The target was 4-hydroxyphenylacetate 3-monooxygenase from Ignatzschineria.

Target sequence: MDSQHQDVKKIFRDAMATLGAGVNVITTDGPAGCAGLTATAVVSITDTPPTMMISVNRNSAVNAIFKENGTMAVNILSAKQQLEAEYFGGIHPVSMEARFARFPFEKGALGLPLLTGALAQLEGHIIETYEVGTHTLFILELFEIRASEEKEALIYFNRAFYTLKHPS

Starting nanobody, numbered sequentially along the chain: EVQLVESGGGLVQPGGSLRLSCVGSGRDVILFRAGWYRQAPGQEPEFLARITVLGYANYADSVKGRFTISRDLAKSTVYLQMDYLKPEDTAVYYCNAYVRGVRGPAWGQGTQVTVSS

All structures and effects described here were computed, not measured, with each outcome resting on a score for the predicted interface.

## Mutant 1

Y56R/Y98R/R100S was predicted to destabilize the complex severely. In the parent, the starting nanobody, Y56 in CDR2 lay against the target's helical K67 and E68. In CDR3, Y98 covered target L110, H125 and F143, while R100 touched P49 and formed a salt bridge with E141. The mutant could not be placed reliably, so its contacts were unknown. Putting a charge on a largely nonpolar patch while removing an ion pair may have been costly.

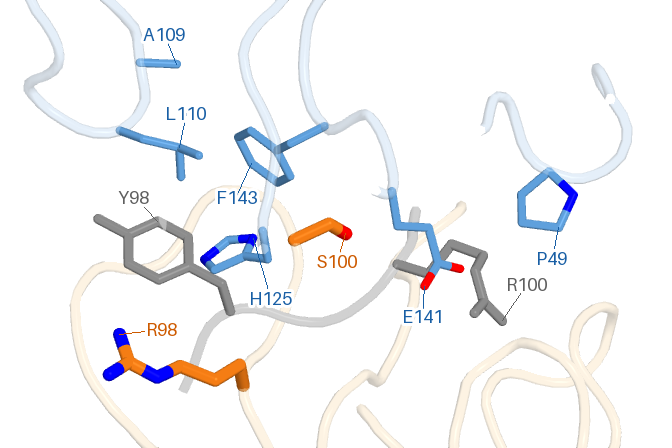
Y98R and R100S are shown near target L110, H125, E141 and F143, with old side chains in gray, new ones in orange and target residues in blue. The close-ups each come from a single predicted structure, whose polar contacts are dashed; the text goes by what most predictions agree on, which may be fewer bonds.

## Mutant 2

The CDR2 substitutions T52Y/L54N/Y56Q were far inferior by the score. The parent's T52 sat against target G70, and its L54 against the strand residues I126 and E128. No dependable binding mode emerged. Tyrosine may have been too bulky so near the target's backbone, and the two amides offered less nonpolar surface than the residues they replaced.

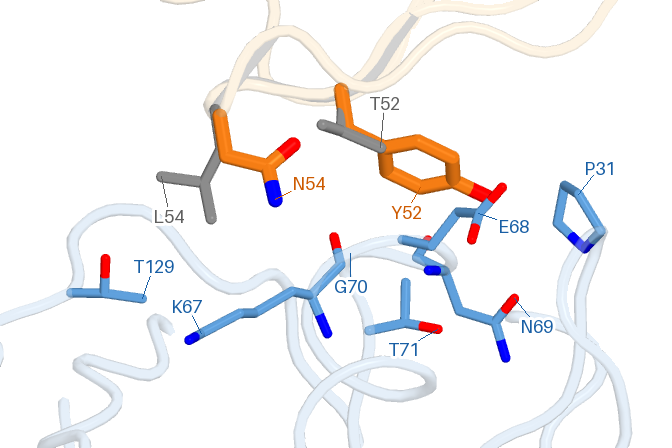
L54N and T52Y are overlaid on the parent's pose, near target G70, T71 and T129.

## Mutant 3

With R33T/T52H/Y56Q, predicted affinity was lower. The nanobody's R33, in CDR1, had rested on target T71 and hydrogen-bonded to the L110 backbone, whereas the shorter threonine only grazed T71 and H125. H52 still met target G70, but Q56 made no consistent contact. Nanobody F32 gained target F143, L54 shifted from I126 to I127, and R100 left P49. The lost contacts at 33 and 56 probably outweighed the gains.

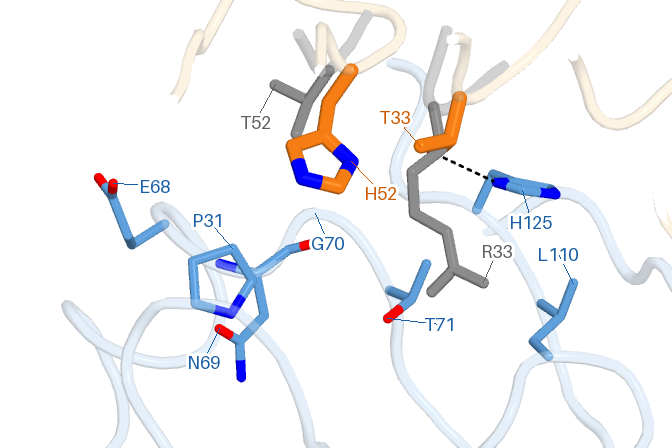
T52H and R33T are shown with target G70, T71, L110 and H125.

## Mutant 4

L54R/N58G/Y98N scored far below the parent. The substitutions took away the side chains lying on target I126 and E128 (L54), P31 (N58), and L110, H125 and F143 (Y98). Arginine could in principle have paired with target E128, but the placement was too uncertain to show this. Stripping three packing sites at once was a plausible cause.

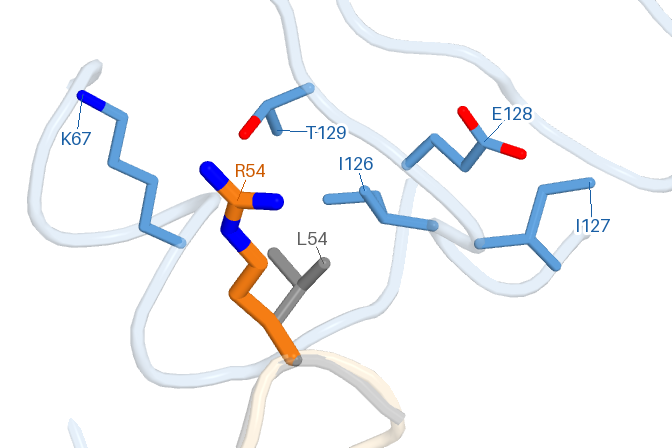
L54R is superimposed on the parent's pose beside target I126, I127 and E128.

## Mutant 5

A large destabilization was predicted for R33W/L54V/R100H. Tryptophan put a rigid ring where the nanobody's flexible R33 had reached the target's L110 backbone, and valine shortened the side chain facing I126. Histidine, shorter than arginine and mostly uncharged, was unlikely to preserve the salt bridge to target E141. Without a credible model of the complex, these remained inferences.

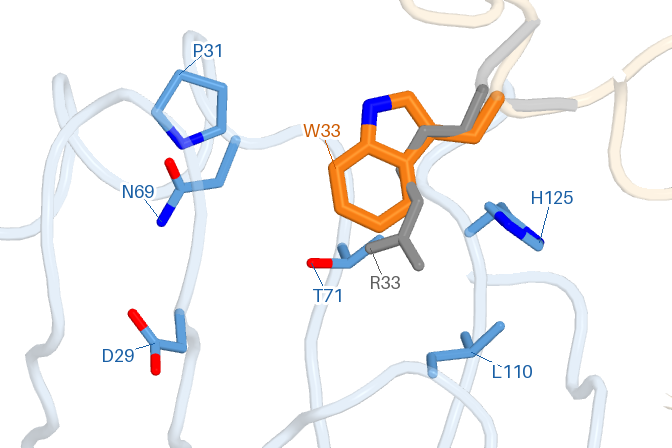
R33W is shown among target N69, T71, L110 and H125.

## Mutant 6

Predicted affinity fell sharply for F32D/L54A/Y98D. The parent's F32, in CDR1, spread across target H125, I127 and E141, all strand residues. The mutant exchanged both this ring and that of Y98 for aspartate and trimmed L54, and no clear pose resulted. Carboxylates are costly to bury, and D32 might also have been repelled by target E141.

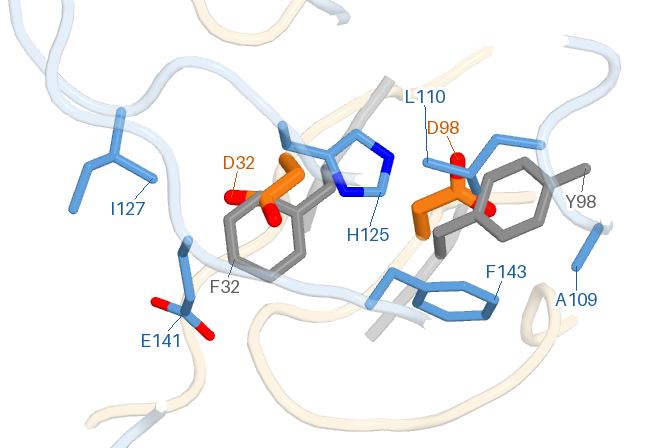
Y98D and F32D are mapped onto the parent's pose, with target L110, H125, I127, E141 and F143.

## Mutant 7

F32P/R33L/N58Q was much inferior by the score. Proline removed the nanobody's ring from target H125 and I127 and may have distorted CDR1. Leucine could not reproduce the side-chain hydrogen bond of an arginine, and glutamine lengthened the residue beside target P31. The mutant's position on the target was unresolved, and no single substitution could be blamed.

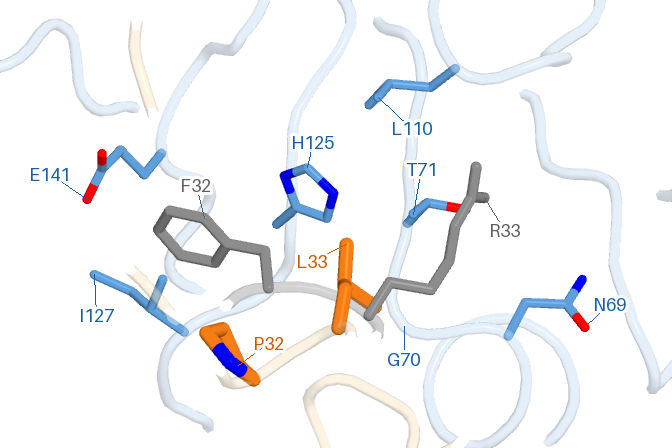
R33L and F32P are overlaid on the parent's pose near target T71, L110, H125 and I127.

## Mutant 8

R33E/Y56I/R103I was predicted to stabilize the complex, and it became the parent. The substituted residues themselves did little to explain this. E33 gave up the bond to the target's L110 backbone and only brushed N69, T71 and H125. I56 kept target E68 but not K67, and I103, in CDR3, lost the arginine's salt bridge to E144 with no lasting replacement.

The gains lay elsewhere, in CDR2. Nanobody R50 formed a hydrogen bond to the backbone of target E68, N58 also bonded to E68, and L54 moved from I126 to I127. A small resettling of the nanobody may therefore have mattered more than any new side chain.

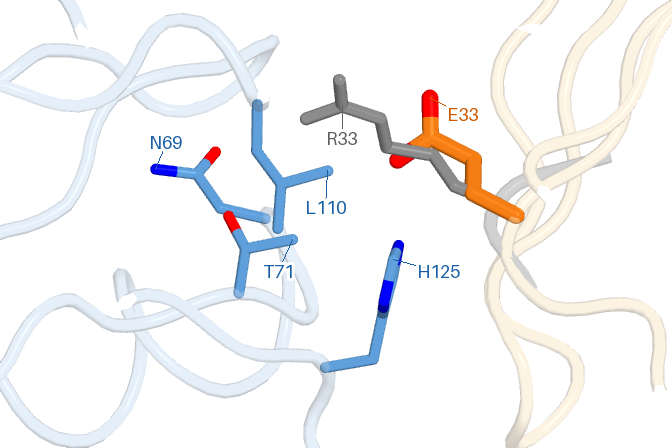
R33E is shown with target N69, T71, L110 and H125.

## Mutant 9

On the new parent, L54M/V99A/R100K gave a much lower predicted affinity. Nanobody L54 had lain on target I127 and E128, V99 had skimmed F143, and R100 had met P49 and E141. Although all three substitutions were conservative, no trustworthy pose was found. Leucine's branched shape or arginine's broad, hydrogen-bonding tip may have mattered beyond hydrophobicity and charge alone.

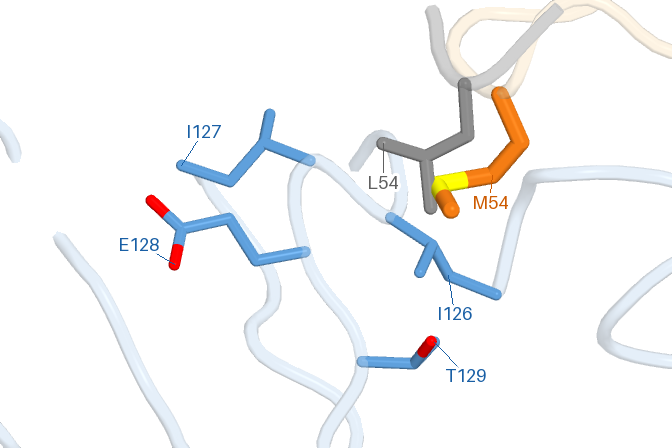
L54M is shown alongside target I126 through T129.

## Mutant 10

The score placed T52P/I56V/Y98Q well beneath the parent. Proline restricted the CDR2 backbone opposite target G70, valine shortened the side chain on E68, and glutamine replaced the ring on L110, H125 and F143. The new contacts could not be established, but a flexible amide seemed a poor stand-in for a flat aromatic surface.

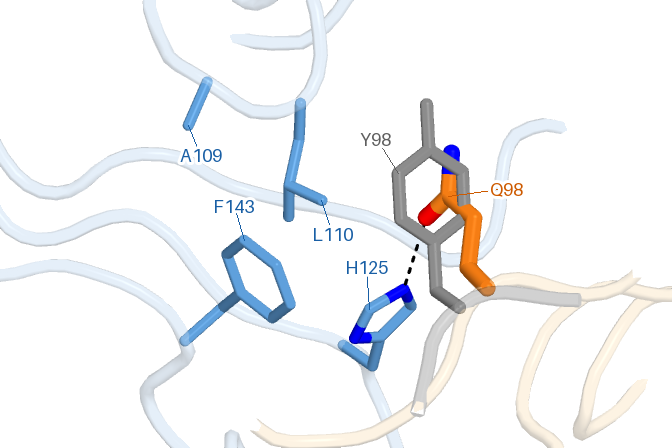
Y98Q is shown facing target A109, L110, H125 and F143.

## Mutant 11

A57I/Y98S/G104R was expected to destabilize the complex greatly. The parent's A57 in CDR2 and G104 in CDR3 made only glancing contact with target E68 and F143, respectively. Larger residues might have extended those contacts, but the mutant found no well-defined placement. Crowding at these margins, or serine's failure to cover the patch beneath Y98, could have been responsible.

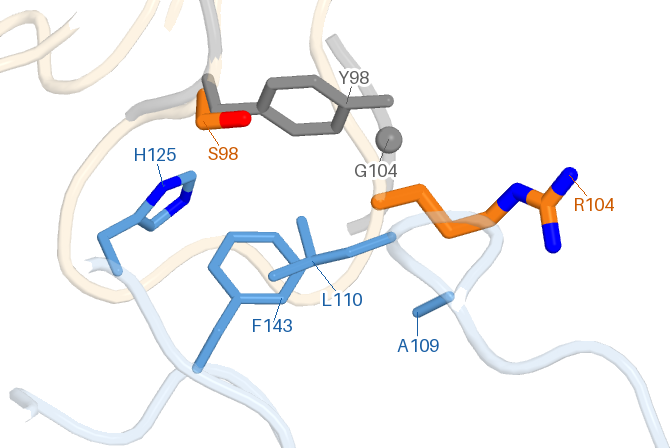
Y98S and G104R are shown near target L110, H125 and F143.

## Mutant 12

For F32Y/V53T/Y98D, predicted affinity was far lower. In this parent, F32 lay on target H125, E141 and F143, and V53 in CDR2 lay on I127. Each substitution brought polar atoms to a packing site, and the modelled arrangement was unreliable. Because the drastic Y98D came with them, little could be concluded about the two milder changes.

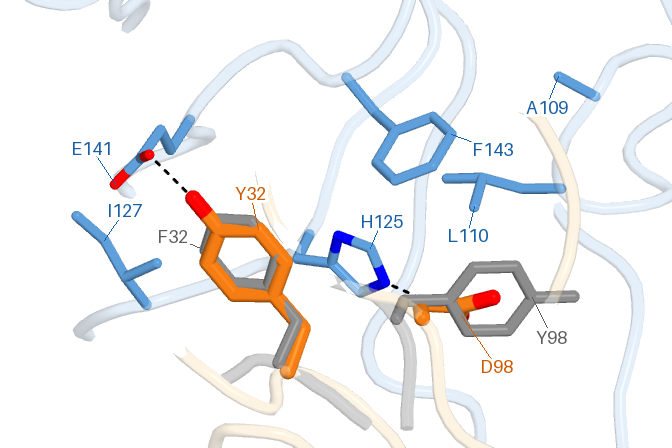
F32Y and Y98D are shown with target L110, H125, I127, E141 and F143.

## Mutant 13

I30K/E33I/I56Y was superior by the score and was carried forward as the parent. Nanobody I30, in CDR1, had made no consistent contact, whereas lysine formed a salt bridge with target E141. I33 packed against target H125, which the glutamate had merely grazed. The restored Y56 both rested on target E68 and hydrogen-bonded to it.

Nanobody V53 also gained target H125, and R100 bonded to the L142 backbone. In exchange, R50 and N58 lost their hydrogen bonds to target E68, and Y98 left H125. Added charge pairing and closer nonpolar packing probably outweighed these losses, although the share of each substitution was unknown.

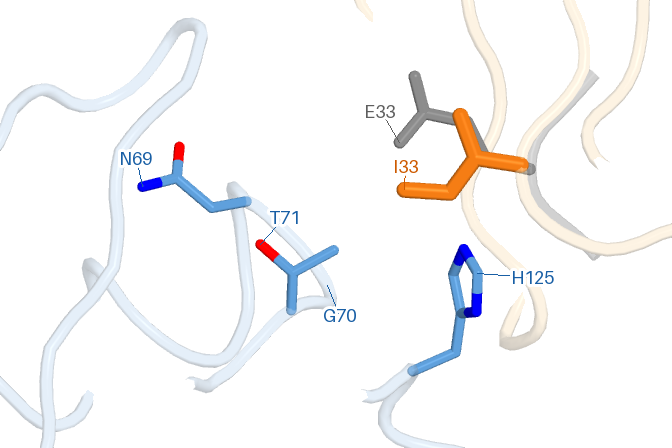
E33I is shown beside target N69, G70, T71 and H125.

## Mutant 14

I33R/V53T/L54Q was predicted to be strongly destabilizing. The parent's I33, V53 and L54 formed a nonpolar cluster over target H125, I127 and E128. All three became polar or charged, and no convincing pose remained. Arginine had been accommodated at 33 in the starting nanobody, so the loss of the cluster as a whole was a likelier explanation than that residue alone.

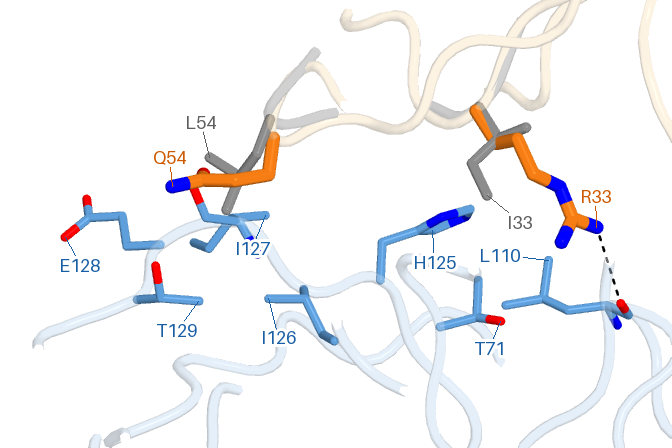
L54Q and I33R are shown with target T71, H125, I127 and E128.

## Mutant 15

R50N/Y56K/Y98T had a far lower predicted affinity than the parent. Nanobody R50 had touched target P31 and hydrogen-bonded to the N69 backbone, while the shorter asparagine held no regular contact. T98 retained target F143 but lost L110. K56 stayed against target E68 and formed a salt bridge with it, and R100 gained packing and a backbone hydrogen bond at F143. These additions apparently could not offset the losses at 50 and 98.

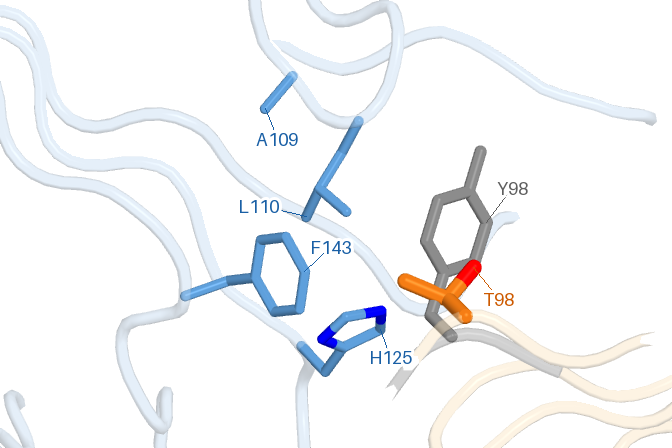
Y98T is shown opposite target A109, L110, H125 and F143.

## Mutant 16

By the score, F32N/I33H/V53H was markedly inferior. All three original nanobody side chains converged on target H125, with F32 also covering E141 and F143, and V53 reaching I127. The mutant's contacts could not be assigned with confidence. An amide and two imidazoles probably fitted this surface poorly, being more polar and differently shaped.

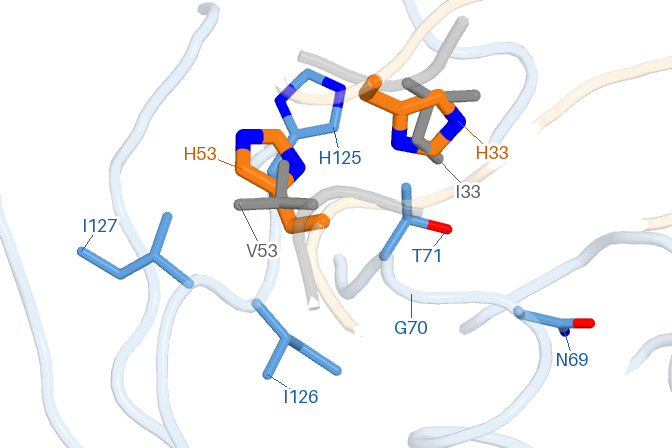
I33H and V53H are shown near target T71, H125 and I127.

## Mutant 17

Predicted affinity dropped steeply with I33E/R50Y/R100E. The substitutions removed the nanobody side chains that engaged target H125 (I33), P31 and N69 (R50), and E141 and L142 (R100), and the pose became uncertain. E33 had been tolerated in mutant 8, which pointed toward the other two changes. In particular, E100 would have set a negative charge against target E141.

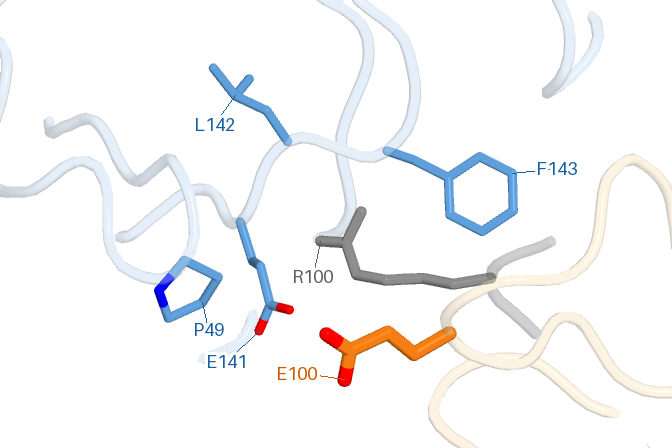
R100E is placed on the parent's pose near target P49, E141, L142 and F143.

## What the predictions favored

The best design was mutant 13, which differed from the starting nanobody by I30K/R33I/R103I. It was far superior to the start by the score, although its modelled interface was only moderately certain.

Final sequence: EVQLVESGGGLVQPGGSLRLSCVGSGRDVKLFIAGWYRQAPGQEPEFLARITVLGYANYADSVKGRFTISRDLAKSTVYLQMDYLKPEDTAVYYCNAYVRGVIGPAWGQGTQVTVSS

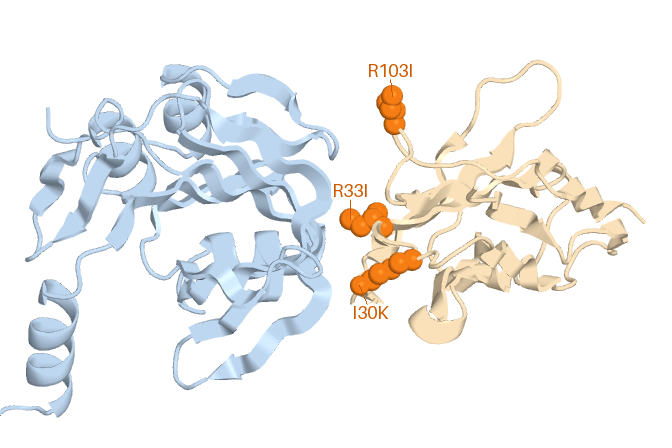
The whole final complex is shown with the target in pale blue, the nanobody in pale orange and the side chains that differ from the start as orange spheres.

Substitutions always came in groups, so the preferences at single positions were inferred. The predictions favored nonpolar cover for the target's H125, I127 and F143 and the nearby loop residue L110. The nanobody supplied it with aromatic rings at 32 and 98 and branched aliphatic side chains at 33, 53 and 54. Every mutant that replaced F32, V53, L54 or Y98 was far inferior, while position 33 was more permissive.

Around this core, the predictions favored positive charge toward target E141, from K30 and R100, and a long hydrogen-bond donor, R50, reaching the N69 backbone. Tyrosine at 56 suited target E68, though isoleucine was tolerated, and the small T52 and N58 fitted against G70 and P31. The salt bridge from R103 to target E144 appeared dispensable. The changes to avoid were polar or charged replacements for the core aromatics, acids facing target E141, bulky residues or proline opposite G70, and new ion pairs gained at the expense of existing packing.